Shaping a minibinder against a Clostridiaceae phosphatase domain

How does a small protein grip a surface where oily and aromatic side chains lie among charged ones? Every group it covers must give up some water, and the new contacts have to repay that cost. Our target, a phosphotyrosine protein phosphatase I domain-containing protein from Clostridiaceae, poses this problem to a minibinder of 64 residues.

The target sequence is: MKVLFVCTGNTCRSPMAEVIFNETYLKAEADSRGLFVQRGSTISEETRKILKREYGYDEDREAEELMDLDLAEAEYVITMTEAQKREVKRRYGGERVYTLKELAGESGDVMDPYGMKEEIYLRTFSEIRRLIHKITQFDKYRR

The starting binder is: QTAEEFKRENPSLYNFVLMLYYWTVNQDRHDHDHDHDIDHDHHHHMTMEEAEADPEFQAIAAAK

Predicted structure:
């Protein structure tokens, strides 16, 4: 089973969600994409520092733009904001597109930390981790 | 709460949790094929209906 996390740039929020999910749930896998990716961009330094500290994740990978093939392979598409959900649906349609908060039974958007202080990146990371733990609470299959 | 209460209150999360469970148990059964050398198609593949009815899934759902 593949879950696809989507944000705008694929440098902050969706890489956080991907790594958190893969470190939390052993029997499924997550990937991540961006809706408006800047060519040559990578996971932000602030995000890399957090993921290295929390999970030992030490990869410098390029941001990847969402393509129709990705949607054909994903069982669920999970966006960080309602605006992103609308854009995915506009481009590709689909009934399996949710925001992360909506899927967790909450309202609102995951805040965009881009260009802000490290504290804001930490708050965003903590919120995403809380939400992913909420939707993947399978004690037997958790790390 | 009961699994039926969870399904009614948050059907999106319920279906996500059910889909994760479905994939997990069928992946586990696939991973064990080499250990048993058994070729029985319908007993090694849990349907979505069987996964939803499974006592383990019902306990997971009720814990929400």
């Amino acid at each position: 089973m593949k879950v696809l996390f989507v944000c705008t740039g694929n440098t902050c929020r969706s890489p956080m969600a991907e790594v958190i999910f893969n470190e939390t749930y052993l029997k499924a896998e997550a990937d991540s994409r961006g809706l408006f990716v800047q060519r040559g961009s990578t996971i932000s330094e602030e995000t890399r520092k957090i993921l290295k500290r929390e999970y030992g994740y030490d990869e410098d990978r390029e941001a990847e733009e969402l393509m129709d093939l990705d949607l054909a392979e994903a069982e669920y598409v999970i966006t960080m904001t309602e605006a992103q959900k609308r854009e995915v649906k506009r481009r590709y349609g689909g009934e399996r597109v949710y925001t992360l908060k909506e899927l967790a039974g909450e309202s609102g958007d995951v805040m965009d930390p881009y260009g802000m202080k490290e504290e804001i990146y930490l708050r965003t990371f903590s919120e995403i981790r809380r939400l992913i733990h909420k939707i993947t609470q399978f004690d037997k299959y958790r790390r | 709460q009961t699994a039926e209460e969870f399904k009614r209150e948050n059907p999106s999360l319920y279906n996500f949790v059910l889909m994760l469970y479905y994939w997990t148990v069928n992946q586990d059964r696939h991973d064990h094929d080499h250990d048993h050398d058994i070729d029985h198609d319908h007993h090694h593949h849990m349907t979505m209906e069987e996964a939803e009815a499974d006592p383990e899934f019902q306990a997971i759902a009720a814990a929400k």

All structures and binding outcomes here are computed rather than measured, so experiments might disagree. Each design is made from the running best, initially the starting binder, and compared with it. Mutations always refer to the binder.

We begin with Q27E, in binder helix 2, where the glutamine only grazes target K27. Does this design still hold onto the target as well as before? Yes, it is predicted to hold about as well, and the running best stays. A glutamate could in principle pair with the lysine, but there is no reliable structure to show whether it does.

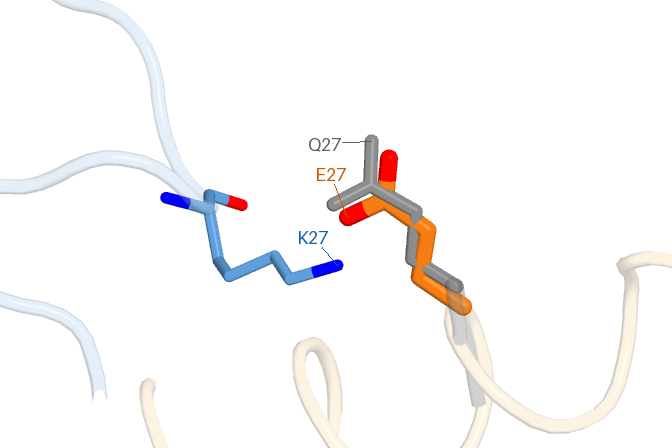
Q27E is shown beside target K27, with the old side chain gray, the new one orange and the target's residues blue. Throughout, dashed lines are the polar contacts of just the one model drawn; the discussion ignores those that don't recur across predictions.

Consider F16H. This helix 2 phenylalanine rests against target M1, V3, Y76, L103 and I135. Does histidine raise, lower or preserve binding? It lowers predicted binding, so F16 stays. The variant's placement is uncertain, but a smaller, polar ring probably suits these largely oily neighbors poorly.

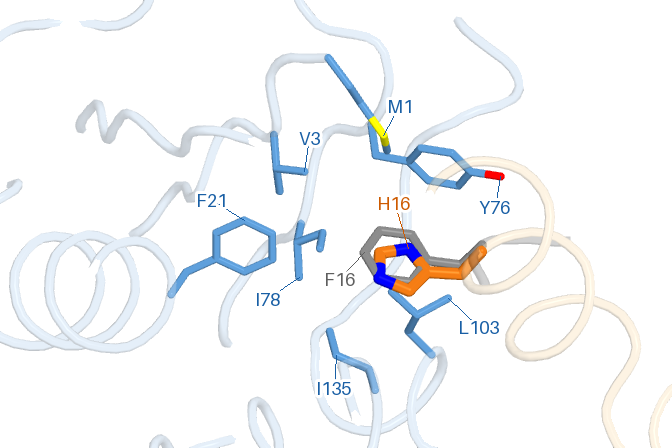
F16H is laid onto the earlier pose among target M1, V3, Y76, L103 and I135.

The binder's last residue, K64, sits in a loop, hydrogen bonding to the backbone of target K134 and touching target Q137. Does binding rise after K64E? No, the prediction stays flat, and the lysine remains. Glutamate touches target Q137 and hydrogen bonds to it, so one polar contact may simply replace another.

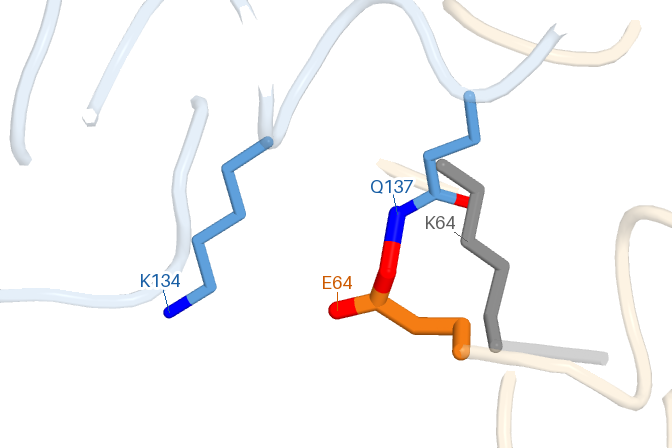
K64E is shown with target K134 and Q137.

Now pair N15H with K64D. Binder N15, in helix 2, brushes target Y76, while K64 contacts target K134 and Q137. Would you keep this design or drop it? Either would do, since predicted binding hardly shifts, and the running best stands. H15 and the backbone of binder F16 both gain hydrogen bonds to target Y76, while D64 has no lasting contact. Gains and losses may cancel, or neither may matter much.

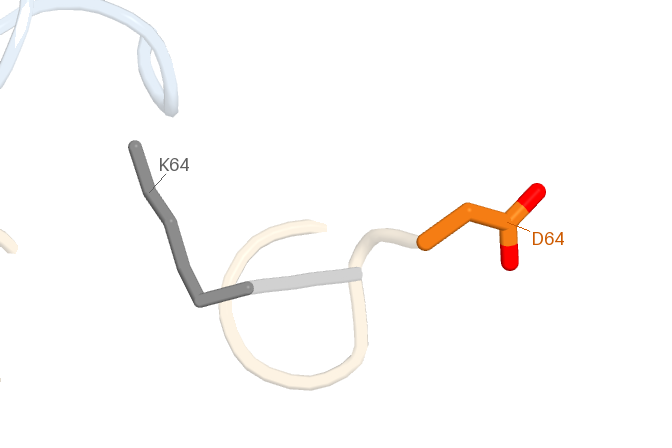
K64D is shown with the old binder laid onto the new pose and no target residue near enough to draw.

Take Y21P with Q27D, both in helix 2. The tyrosine leans on target F138, and the glutamine grazes target K27. How would the pair change engagement with the target? It weakens modelled engagement and is set aside. No dependable structure emerges, but proline is the natural suspect, because it removes an aromatic contact and tends to disrupt a helix.

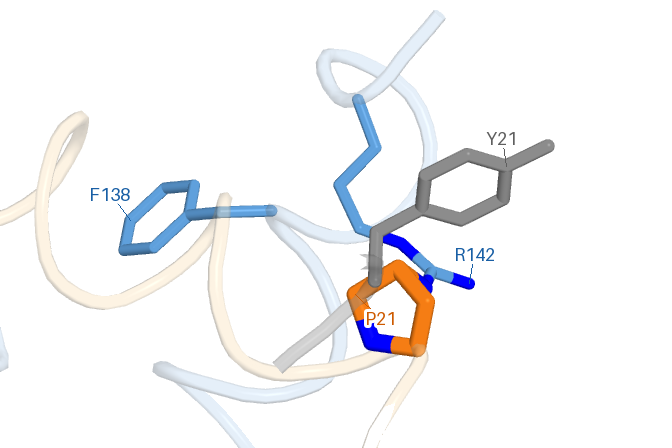
Y21P is shown with target F138 and R142.

What about Q27D alone, at that glancing contact with target K27: is affinity enhanced over the running best? No, predicted affinity is comparable, so Q27 stays. The aspartate forms a salt bridge with target K27 as binder D28 loses its own, apparently just changing the lysine's partner. The backbone of binder F16 also gains a hydrogen bond to target Y76. This result points to proline as the cause of the previous loss.

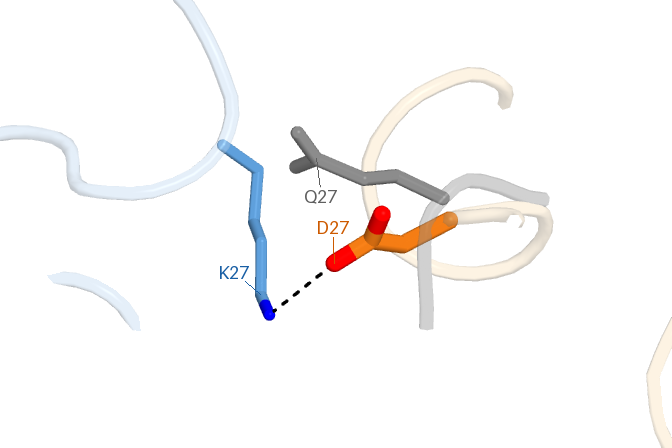
Q27D is shown beside target K27.

Binder L20, in helix 2, nestles against target M1, Y25 and F138. Does an L20E design hold on as well as before? No, it is predicted to hold less well, and we keep leucine. The new contacts are uncertain, but burying a carboxylate among these side chains would likely strip away its water with little in return.

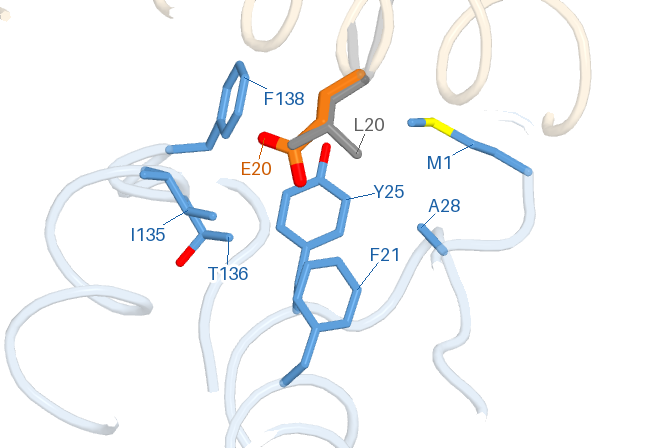
L20E is laid onto the earlier pose near target M1, F21, Y25 and F138.

Consider the opposite charge, L20K, facing the same target M1, Y25 and F138. Does it raise, lower or preserve binding? It lowers computed binding, again without a trustworthy structure, and leucine stays. Since both charges lose, the difficulty seems to be putting any charge in a nonpolar spot.

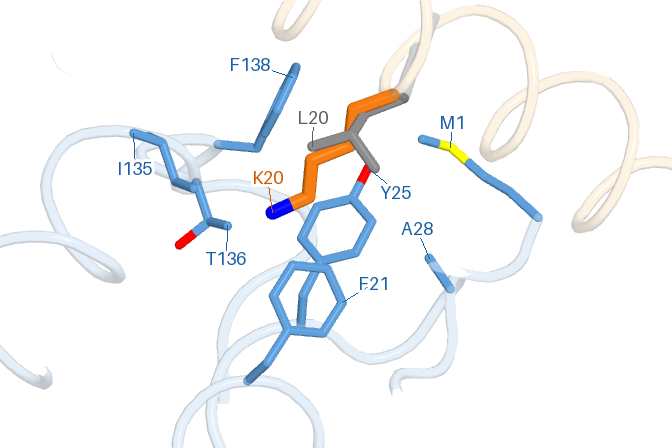
L20K is laid onto the earlier pose near target M1, F21, Y25 and F138.

Next come V17L and W23Y together, in helix 2. The valine touches target F138, and the tryptophan lies against target M1. Does binding rise? Yes, predicted binding rises, and this becomes the running best. L17 reaches target I135 as well as F138, Y23 touches target E75 as well as M1, and binder L20 picks up target T136. Leucine's extra reach may fill the oily surface better, and tyrosine may suit a partly polar neighborhood, but we cannot divide the credit.

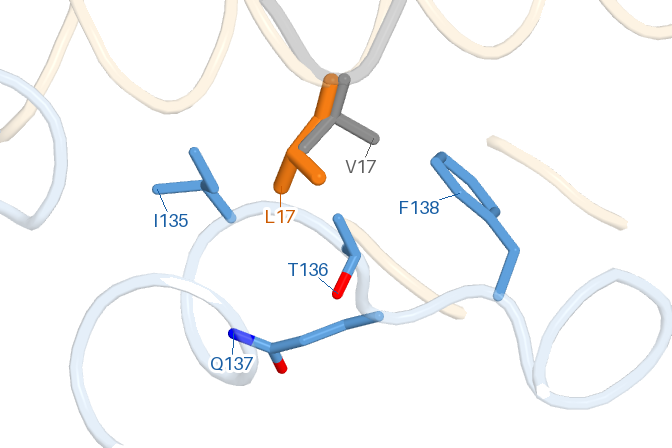
V17L is shown with target I135, T136, Q137 and F138.

Earlier in helix 2, binder S12 sits against target Y98. Would you keep an S12L design or drop it? Keep it, because predicted binding improves, making it the running best. Leucine spans target Y98 and E102, plausibly covering more of the aromatic ring and reaching the glutamate's carbon stem. Elsewhere, binder Y23 gains a hydrogen bond to target E75, and binder K64 loses one to target Q137.

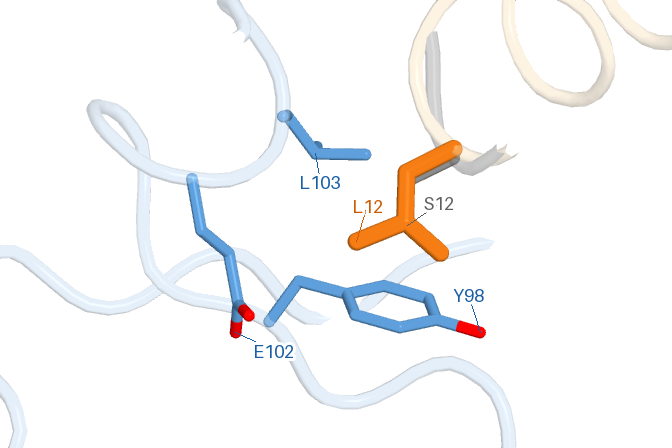
S12L is shown with target Y98, E102 and L103.

Now combine N15D and T24A in the same helix. The asparagine skims target Y76, while the threonine hydrogen bonds to target Y25 and touches target K27 and Y141. How would engagement change? It is predicted to strengthen, and both mutations join the running best. D15 still only skims target Y76, and A24 keeps target K27 and Y141. Target Y25 now bonds to the backbone of binder L20, binder D28 hydrogen bonds to target Y141, and binder F16 exchanges target M1 for I78. Small, helix-favoring alanine may let the helix settle differently, though neither mutation is tested alone.

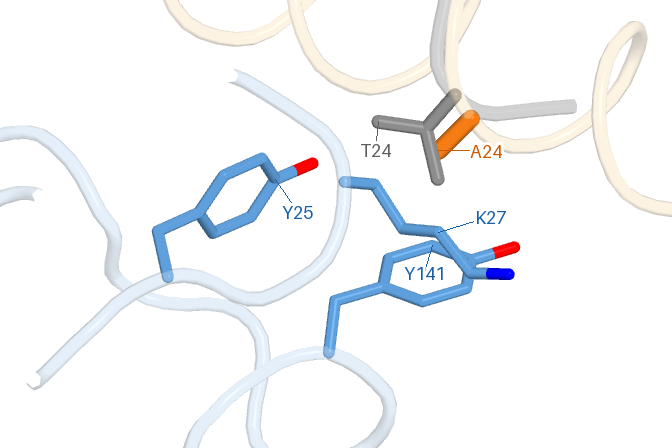
T24A is shown with target Y25, K27 and Y141.

Take D15W with L17Q. The aspartate lies at the fringe of target Y76, and the leucine currently rests on target F138. Is affinity enhanced over the running best? No, predicted affinity is greatly diminished, and neither mutation is kept. With no reliable structure, we can only infer why: a polar amide may suit the phenyl ring poorly, the bulky tryptophan may crowd its surroundings, or both.

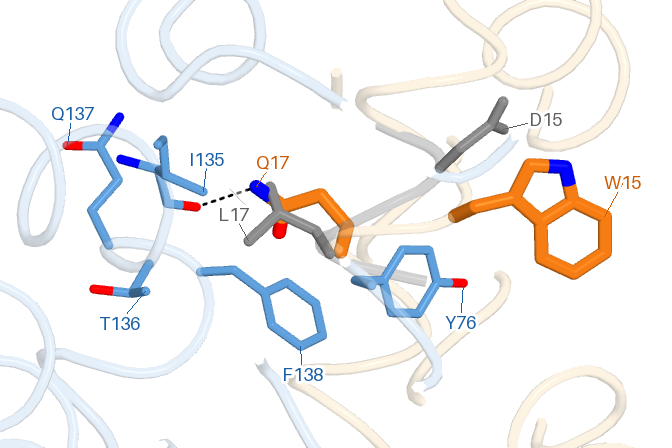
L17Q and D15W are shown with target Y76, I135 and F138.

Return to position 20 with L20F. Leucine now contacts target M1, Y25, T136 and F138, and its backbone hydrogen bonds to that tyrosine. Does this design hold on as well as before? No, its modelled hold is weaker, so leucine remains. Phenylalanine keeps target M1 and F138 and reaches target F21 and Y141, but gives up target Y25 and T136. Binder F16 gains contacts, while binder F57 loses target F138. The larger ring seems to reseat the helix, suggesting that shape matters here along with oiliness.

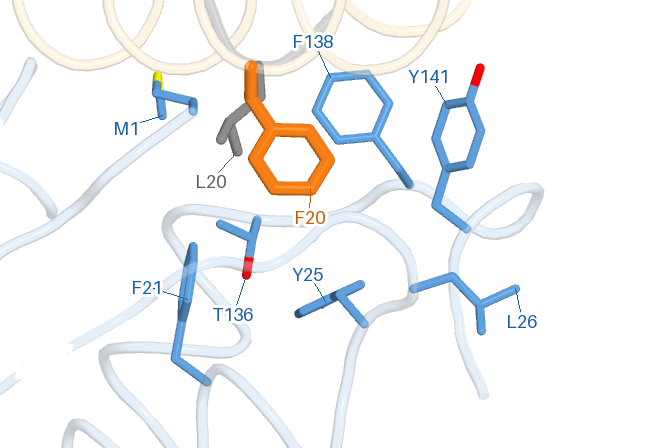
L20F is shown among target M1, F21, Y25, T136, F138 and Y141.

Consider K64Q. In the running best, the terminal lysine touches target Q137 and hydrogen bonds to it. Does glutamine raise, lower or preserve binding? It raises predicted binding and is carried forward. Q64 still touches target Q137 but lacks the hydrogen bond, and binder F57 loses its contact with target F138. These contacts do not explain the gain.

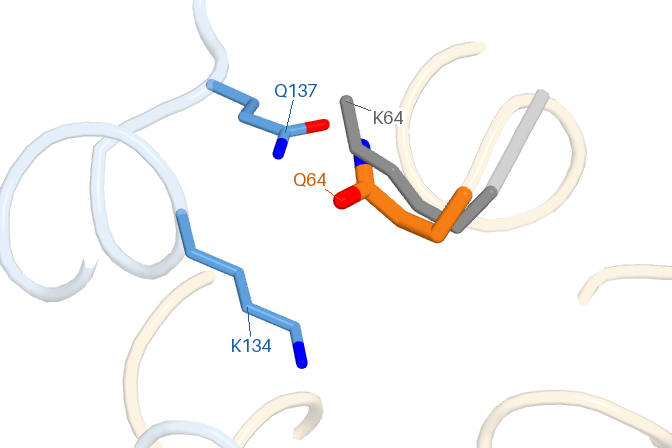
K64Q is shown with target K134 and Q137.

F16Y adds a hydroxyl to the ring that now sits among target V3, Y76, I78, L103 and I135. Does binding rise? No, predicted binding falls sharply, and phenylalanine stays. The variant cannot be placed with confidence. Together with the histidine result, this suggests a snug pocket that tolerates polar groups poorly.

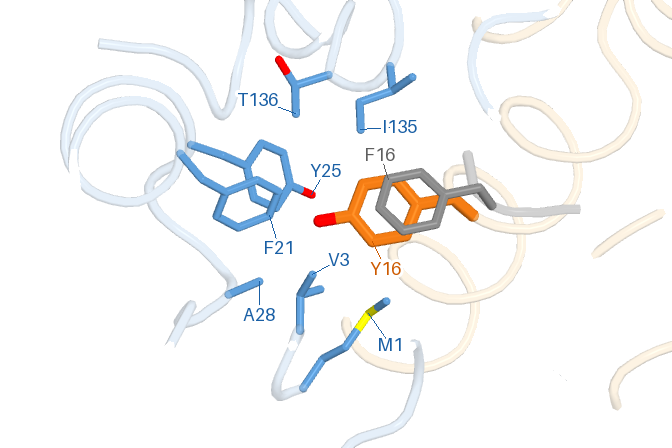
F16Y is laid onto the earlier pose near target M1, V3, F21, Y25 and I135.

In binder helix 4, E56 forms a salt bridge with target K140. Would you keep an E56P design or drop it? Either way, predicted binding is about the same, and the running best is unchanged. Proline makes no persistent target contact. Binder L17 and F57 regain target I135 and F138 respectively, and binder I60 replaces Q64 against target Q137. Those shifts may compensate, or the salt bridge may be worth little.

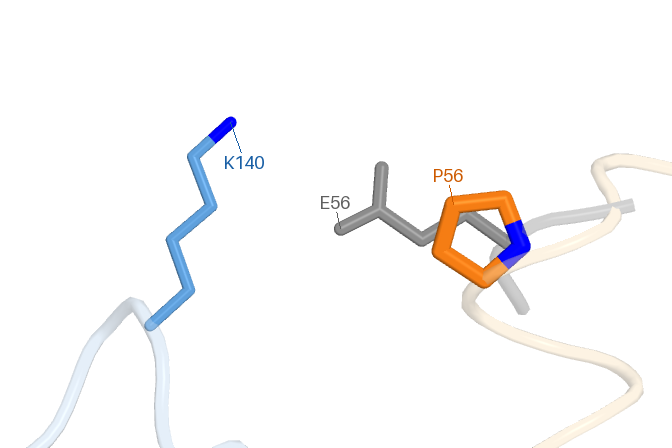
E56P is shown beside target K140.

The best design overall carries S12L, N15D, V17L, W23Y, T24A and K64Q. It is predicted to bind far better than the start, and its interface is modelled with confidence.

Its sequence is: QTAEEFKRENPLLYDFLLMLYYYAVNQDRHDHDHDHDIDHDHHHHMTMEEAEADPEFQAIAAAQ

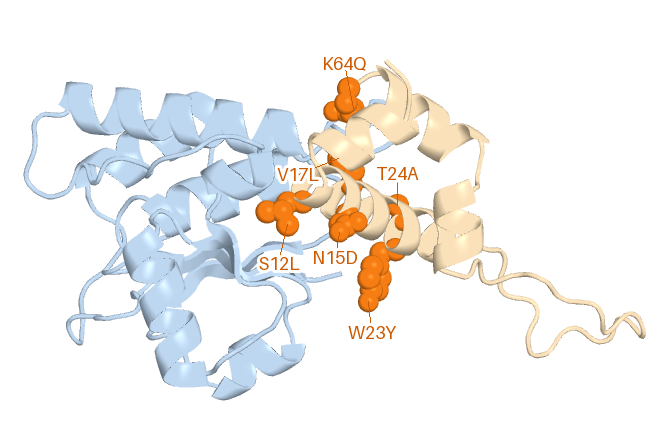
The whole final complex shows the target in pale blue and the binder in pale orange, with side chains that differ from the start as orange spheres.

So what does this target want from a binder? The predictions favor an unbroken helix 2 with a closely fitted nonpolar face. At its center, binder F16 sits among target V3, Y76, I78, L103 and I135, and binder L20 meets target M1, Y25, T136 and F138. Binder L13, M19 and Y21 extend that face, and leucine is preferred to serine at position 12, against target Y98. Leucine at 17 with tyrosine at 23 is favored as a pair, as is aspartate at 15 with alanine at 24.

Around the edge, the predictions are more permissive. Acids at binder position 27 bring no clear benefit, the salt bridge from binder E56 appears dispensable, and glutamine is favored at position 64 for reasons that remain unclear. What they argue against is a polar ring at binder position 16, a charge or a bulky ring at 20, tryptophan at 15 combined with glutamine at 17, and most likely proline at 21.